User: The surface this binder covers is a set of helices, with hydrophobic side chains bordered by charged ones. It belongs to a DUF4351 domain-containing protein from Calotrichaceae, possibly just one domain of it.

Target: MPQHDIHRYFSNILLAPNRREKNDIISTCVKYCVYLRDIPTDNLTPEDEDFMRTMAEIDAWYEAEMNKAELKGELKGELKGKLEGKIESAMTLIRVKFGSDILTPQIVSQLQKLNTKQLDDFLVGIINWQQQEEMSEWLFGNEKV

Starting minibinder: MNQSLFEIIRFVAFVLHLLMEENGKDYEAIIRLKDKDGKEKVVTITVFKDGTFERDYSEEELEELIREFPLSSIDPDEVEVEIEEL

How does the binder sit there?

Advisor: Its first helix lies across the target's helices, while loops and strands touch the edges. All structures and binding outcomes here come from computation, not measurement. Residues are the binder's unless marked as the target's, and each mutant is compared with the baseline, the best design so far.

User: Will the target be bound less tightly after p.Phe11Asp + p.Glu21Ala?

Advisor: Yes, far less tightly, by prediction. Both sit in the first helix, where Glu21 has no steady contact but Phe11 nestles against target Phe10, Cys29, Val30 and Met55. The mutant cannot be placed reliably, plausibly because burying a carboxylate among those side chains is costly.

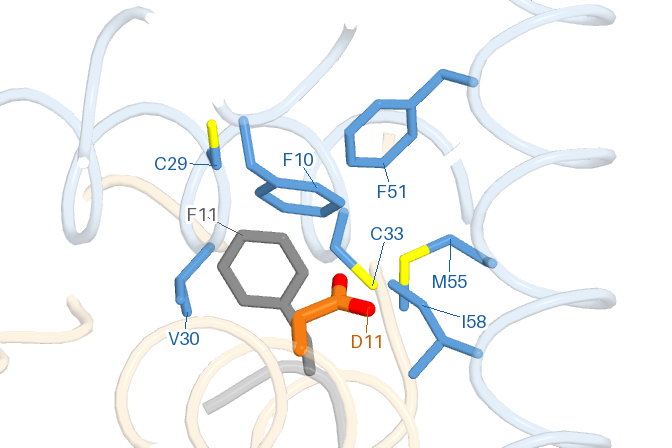
p.Phe11Asp overlaid on the baseline's pose near target Phe10, Cys29, Val30 and Met55, with the old side chain gray, the new one orange and target residues blue. The close-ups each come from a single predicted structure, whose polar contacts are dashed; the text goes by what most predictions agree on, which may be fewer bonds.

User: Is p.Val15Ala + p.Glu84Ile worth pursuing for binding?

Advisor: Not for binding, which is predicted to stay about the same. In the first helix, Ala15 keeps valine's contacts with target Phe10 and Ile26 but loses Ile13, which Leu19 picks up, perhaps compensating. Position 84, on the fourth strand, only grazes target Arg19 either way.

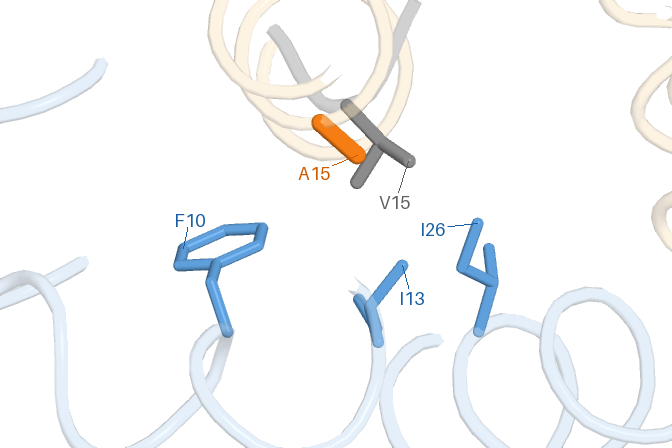
p.Val15Ala beside target Phe10, Ile13 and Ile26.

User: In what direction, if any, would p.Phe6Tyr + p.Glu22Val move binding?

Advisor: Predicted binding stays put. Near one end of the first helix, Tyr6 loses phenylalanine's contact with target Tyr62. At the other, Val22 rests on target Leu14, which glutamate only brushes. These may cancel, or both matter little.

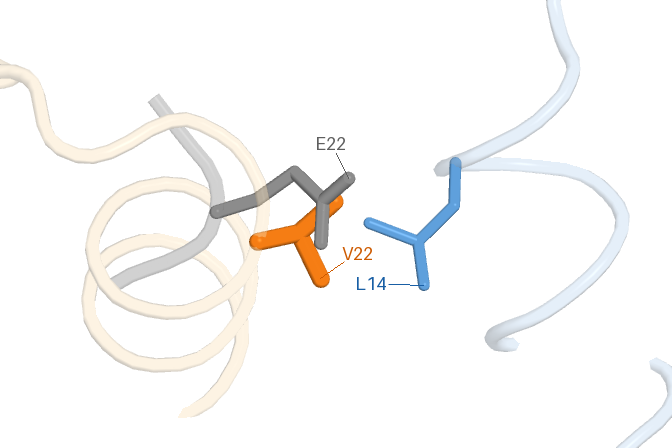
p.Glu22Val beside target Leu14.

User: Determine whether binding rises after p.Gln3Leu + p.Ile74Asp.

Advisor: No, it stays flat in the prediction. Both are loop positions. Leu3 skims target Cys33 and Arg37, where glutamine has no steady contact, and Asp74 gives up isoleucine's faint touch on target Val34 and Arg37. Neither appears to carry much load.

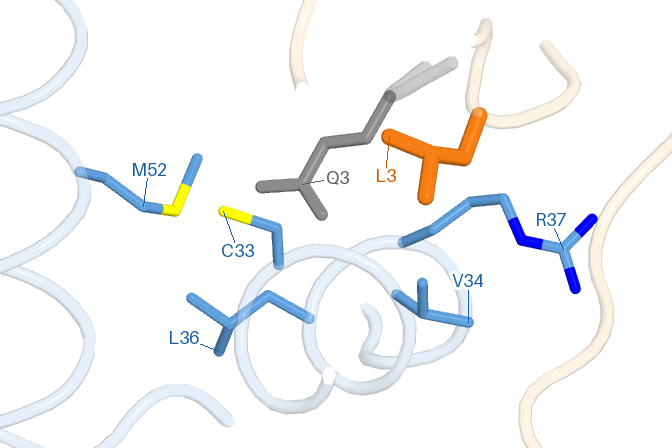
p.Gln3Leu near target Cys33, Val34 and Arg37.

User: Would p.Ile8Val + p.Val15Ile bind weaker than the baseline, or stronger?

Advisor: Probably neither; they are modelled as roughly equal. In the first helix, Val8 still meets target Val30, while Ile15 keeps target Phe10 and Ile13 but misses Ile26. Both replacements preserve branched, hydrophobic side chains, which may explain the tolerance.

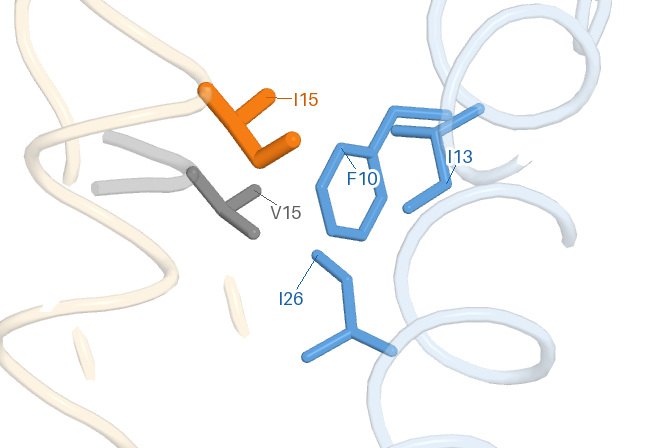
p.Val15Ile near target Phe10, Ile13 and Ile26.

User: If we introduced p.His17Glu + p.Ser72Glu, should we expect improvement?

Advisor: No, expect a decline. His17, in the first helix, leans on target Trp61, and loop residue Ser72 grazes target Arg37. The mutant's pose is uncertain, so I can only suggest that a carboxylate partners tryptophan less well than histidine's ring does.

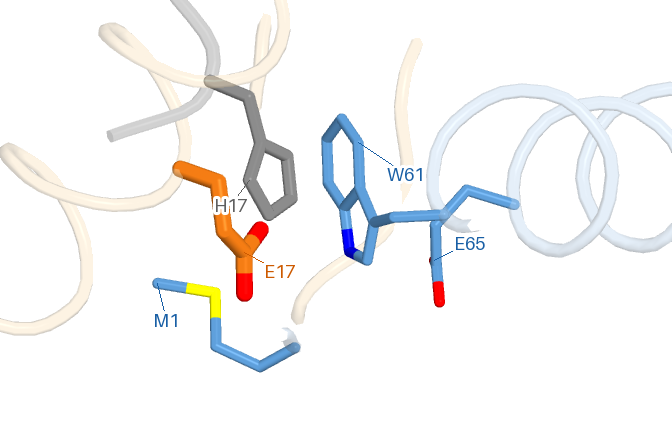
p.His17Glu near target Trp61 and Glu65.

User: Will the target be bound less tightly after p.Phe14His + p.Ser72Asn?

Advisor: Yes, the predicted grip loosens. Phe14, midway along the first helix, reaches target Ile6, Phe10, Ile58 and Trp61; histidine keeps only Ile58 and Trp61. A smaller, polar ring probably suits this greasy patch less, although Asn72 also loses serine's light touch on target Arg37.

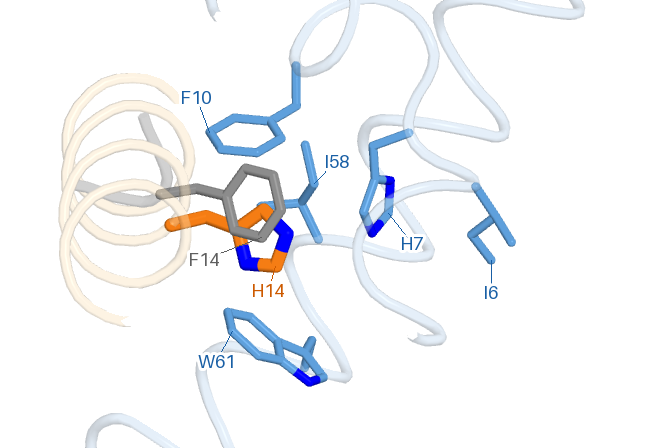
p.Phe14His among target Ile6, Phe10, Ile58 and Trp61.

User: Is p.Met1Ser + p.Ile83Val worth pursuing for binding?

Advisor: Yes, it is predicted to bind better and becomes the baseline. The terminal residue still just brushes target Arg37. On the fourth strand, Val83 keeps isoleucine's backbone hydrogen bond to target Asn23 and its contact with target Ile26. Glu22 settles onto target Leu14, but the contacts do not clearly explain the gain.

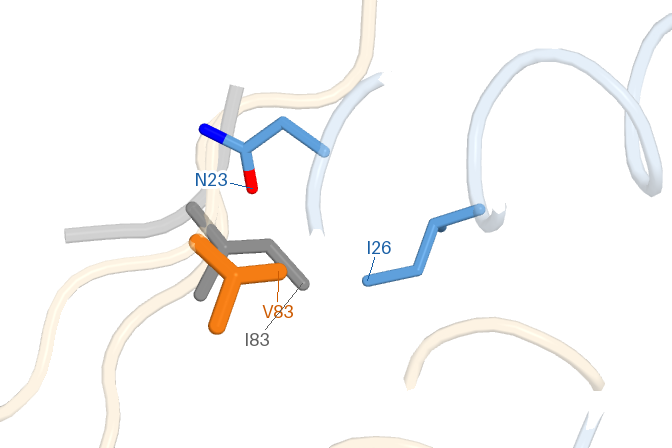
p.Ile83Val beside target Asn23 and Ile26.

User: Which way, if any, would p.Phe6Asn + p.Phe11Leu move binding?

Advisor: Upward, by prediction, so both replacements join the baseline. Asn6 gives up the contact with target Tyr62, while Leu11 retains target Phe10, Cys29, Val30 and Met55. Leucine may fit this hydrophobic hollow more comfortably than a rigid ring, but the replacements share the credit.

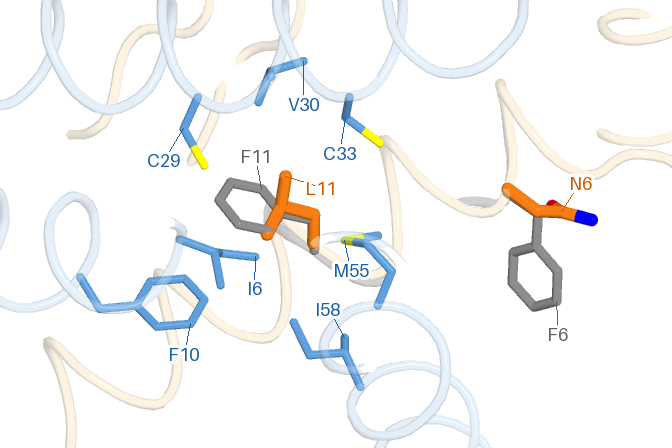
p.Phe11Leu + p.Phe6Asn, with target Phe10, Cys29, Val30 and Met55.

User: Determine whether binding rises after p.Ile8Thr + p.Phe14Ala.

Advisor: No, predicted binding falls steeply. In the baseline, Ile8 covers target Val30 and Val34, and Phe14 covers target Phe10, Ile58 and Trp61. No trustworthy pose emerges for the mutant. Adding a hydroxyl at one site and removing the ring at the other likely strips away too much hydrophobic surface.

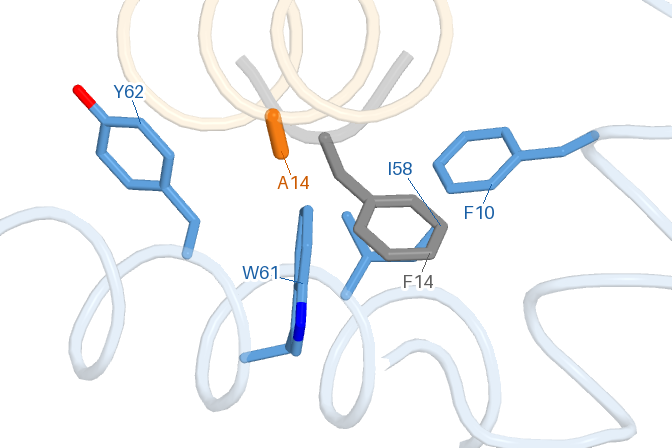
p.Phe14Ala near target Phe10, Ile58 and Trp61.

User: Would p.Leu11Phe + p.Glu82Gln bind weaker than the baseline, or stronger?

Advisor: Weaker, the prediction suggests. Phe11 meets the same target residues as leucine, but Ile8 loses target Val34, Ala13 loses target Trp61 and Glu22 loses target Leu14. Position 82, on the fourth strand, grazes target Asn23 either way. The ring may nudge the helix aside, which fits a preference for leucine without isolating it.

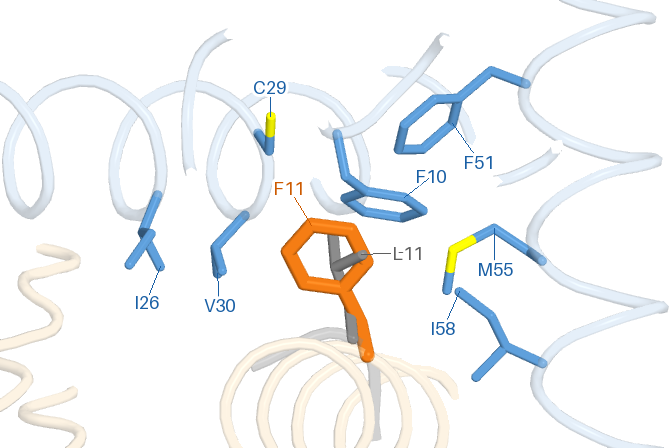
p.Leu11Phe among target Phe10, Cys29, Val30 and Met55.

User: Should we expect improvement from p.Glu7Lys + p.Ile9Val?

Advisor: No, expect no meaningful change. In the first helix, position 7 skims target Cys33 and Met55 with either charge, and Val9 loses only a faint touch on target Tyr62. Both seem peripheral.

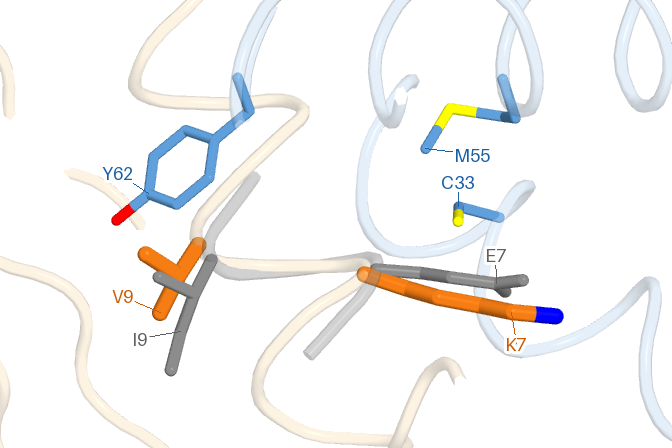
p.Glu7Lys + p.Ile9Val near target Cys33, Met55 and Tyr62.

User: Will the target be bound less tightly after p.Val15Phe + p.Leu18Met?

Advisor: Yes, less tightly in the model. Phe15 adds target Ile25 and Cys29 to valine's contacts, and Met18, a helical turn along, reaches beyond target Phe10 to Ile13 and Leu14. More contact need not mean a better fit, and the extra bulk may crowd this patch.

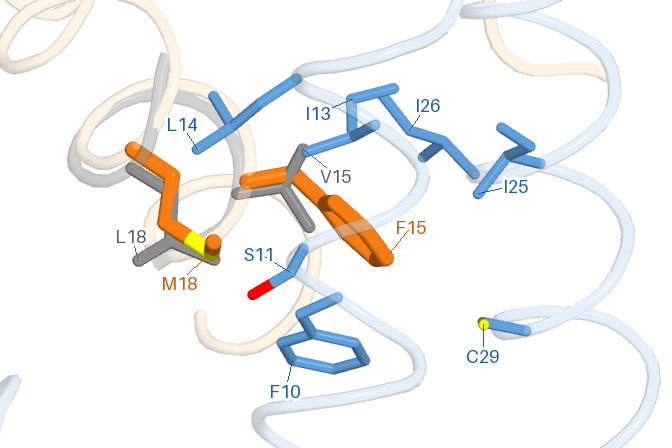
p.Val15Phe + p.Leu18Met among target Phe10, Ile13, Leu14, Ile25, Ile26 and Cys29.

User: Is p.Leu18Phe + p.Pro76Trp worth pursuing for binding?

Advisor: No, it is predicted to bind worse. Phe18 keeps target Phe10 and adds Leu14, but neighbouring Leu19 loses target Lys22. Trp76 lies on target Val34 as proline does. Crowding at position 18 or losing proline's stiffening of the loop could be responsible.

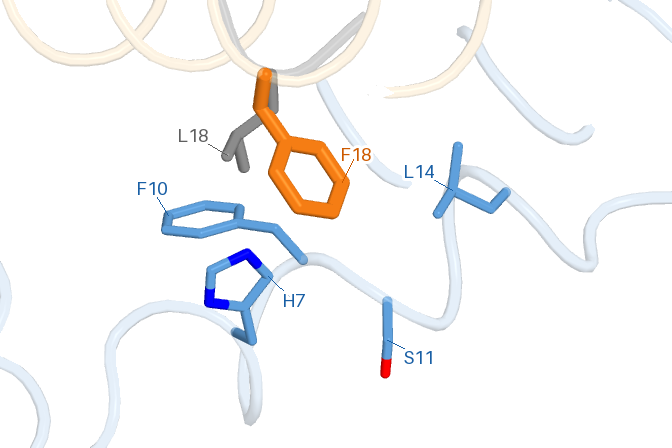
p.Leu18Phe near target Phe10 and Leu14.

User: In what direction, if any, would p.Ala13Phe + p.Val15Lys move binding?

Advisor: Sharply downward, by prediction. Phe13, in the first helix, meets target Trp61 and Tyr62 just as alanine does. Lys15 keeps target Ile13 but loses Phe10 and Ile26, and Ile8 and Leu11 also shed contacts. A charge in this nonpolar patch is the likelier cause, though the added ring may contribute.

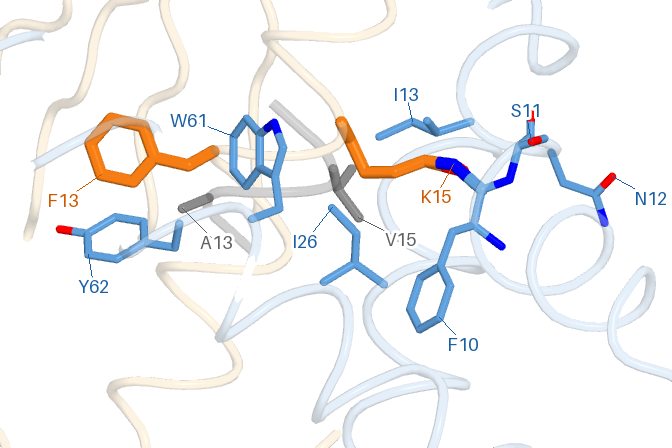
p.Val15Lys + p.Ala13Phe near target Phe10, Ile13, Ile26, Trp61 and Tyr62.

User: Determine whether binding rises after p.Val15Ile + p.Ile74Val.

Advisor: Yes, predicted binding rises, and this becomes the baseline. Ile15 keeps target Phe10, Ile13 and Ile26. Val74 makes a backbone hydrogen bond to target Arg37, which isoleucine only grazes, and Arg55 gains a hydrogen bond to target Tyr62. Since Ile15 brings no predicted gain in its earlier pairing, the loop replacement or the changed background may matter.

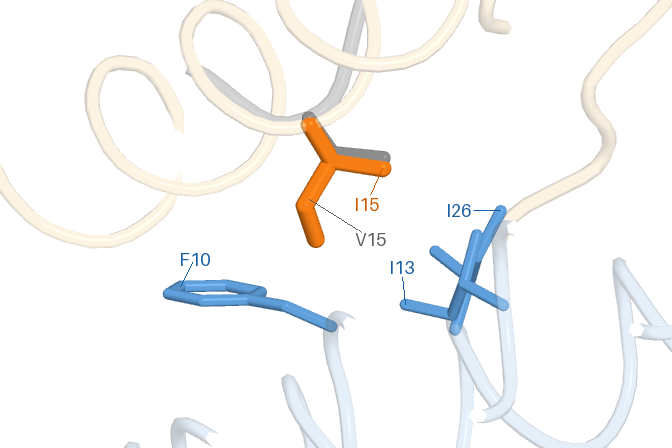
p.Val15Ile beside target Phe10, Ile13 and Ile26.

User: Would p.Leu71Gln + p.Glu84Pro bind weaker than the baseline, or stronger?

Advisor: Weaker, going by the prediction. Loop residue Leu71 rests on target Val34 and hydrogen-bonds through its backbone to target Arg37; glutamine holds neither. Pro84 gains a backbone hydrogen bond to target Arg19, but Val83 loses target Ile26, and Leu19 loses target Leu14 and Lys22. A released loop or a shifted strand could explain the decline.

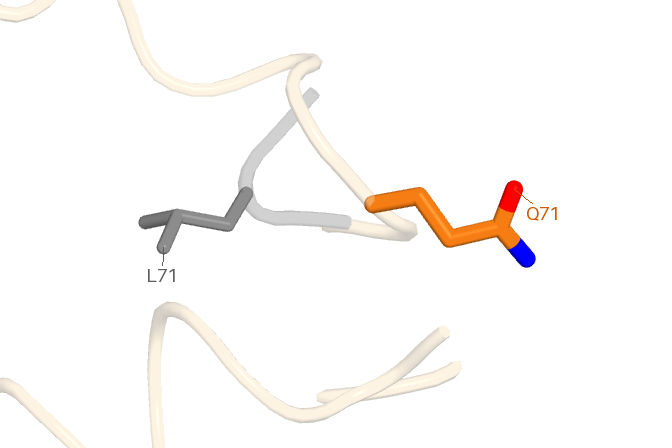
p.Leu71Gln, with the baseline binder overlaid on the new pose and no target residue near enough to draw.

User: Which design is best overall?

Advisor: The one carrying p.Met1Ser + p.Phe6Asn + p.Phe11Leu + p.Val15Ile + p.Ile74Val + p.Ile83Val. It is predicted to bind far better than the start, with a confidently modelled interface.

Its sequence is: SNQSLNEIIRLVAFILHLLMEENGKDYEAIIRLKDKDGKEKVVTITVFKDGTFERDYSEEELEELIREFPLSSVDPDEVEVEVEEL

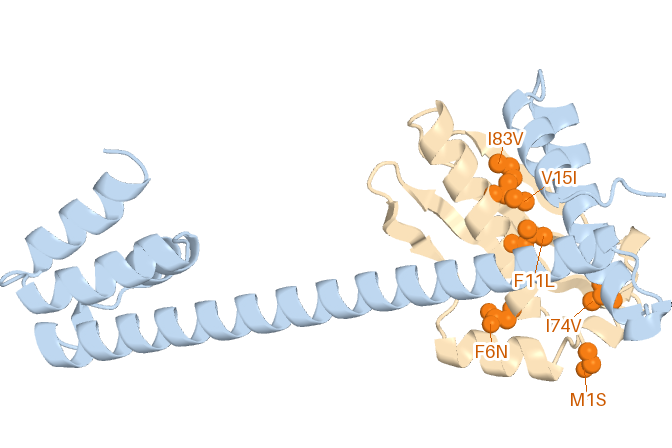
The whole final complex, with the target pale blue, the binder pale orange and side chains that differ from the start as orange spheres.

User: What does this target want from a binder?

Advisor: The predictions favor a snug hydrophobic face on the first helix, though paired replacements make each position's role an inference. That means a branched aliphatic residue at 8 against target Val30 and Val34, leucine at 11 by target Phe10, Cys29 and Met55, and phenylalanine at 14 against target Ile58 and Trp61. Position 15 suits a modest aliphatic residue facing target Ile13 and Ile26, with leucine kept at 18 and histidine at 17 on target Trp61.

Around this core, the best model has Arg10 forming salt bridges with target Asp59 and Glu63, and Phe53 lying on target Trp61. Leu71 and Pro76 cover target Val34, while the backbones of Leu71 and Val74 hydrogen-bond to target Arg37. On the fourth strand, Val81 and Val83 cover target Ile26 and make backbone hydrogen bonds to target Ser27 and Asn23, respectively.

Positions 3, 7 and 9 appear tolerant. The predictions favor avoiding charge at 11, 15 and 17, a smaller or polar residue at 14, large rings at 15 and 18, and a polar replacement at 71.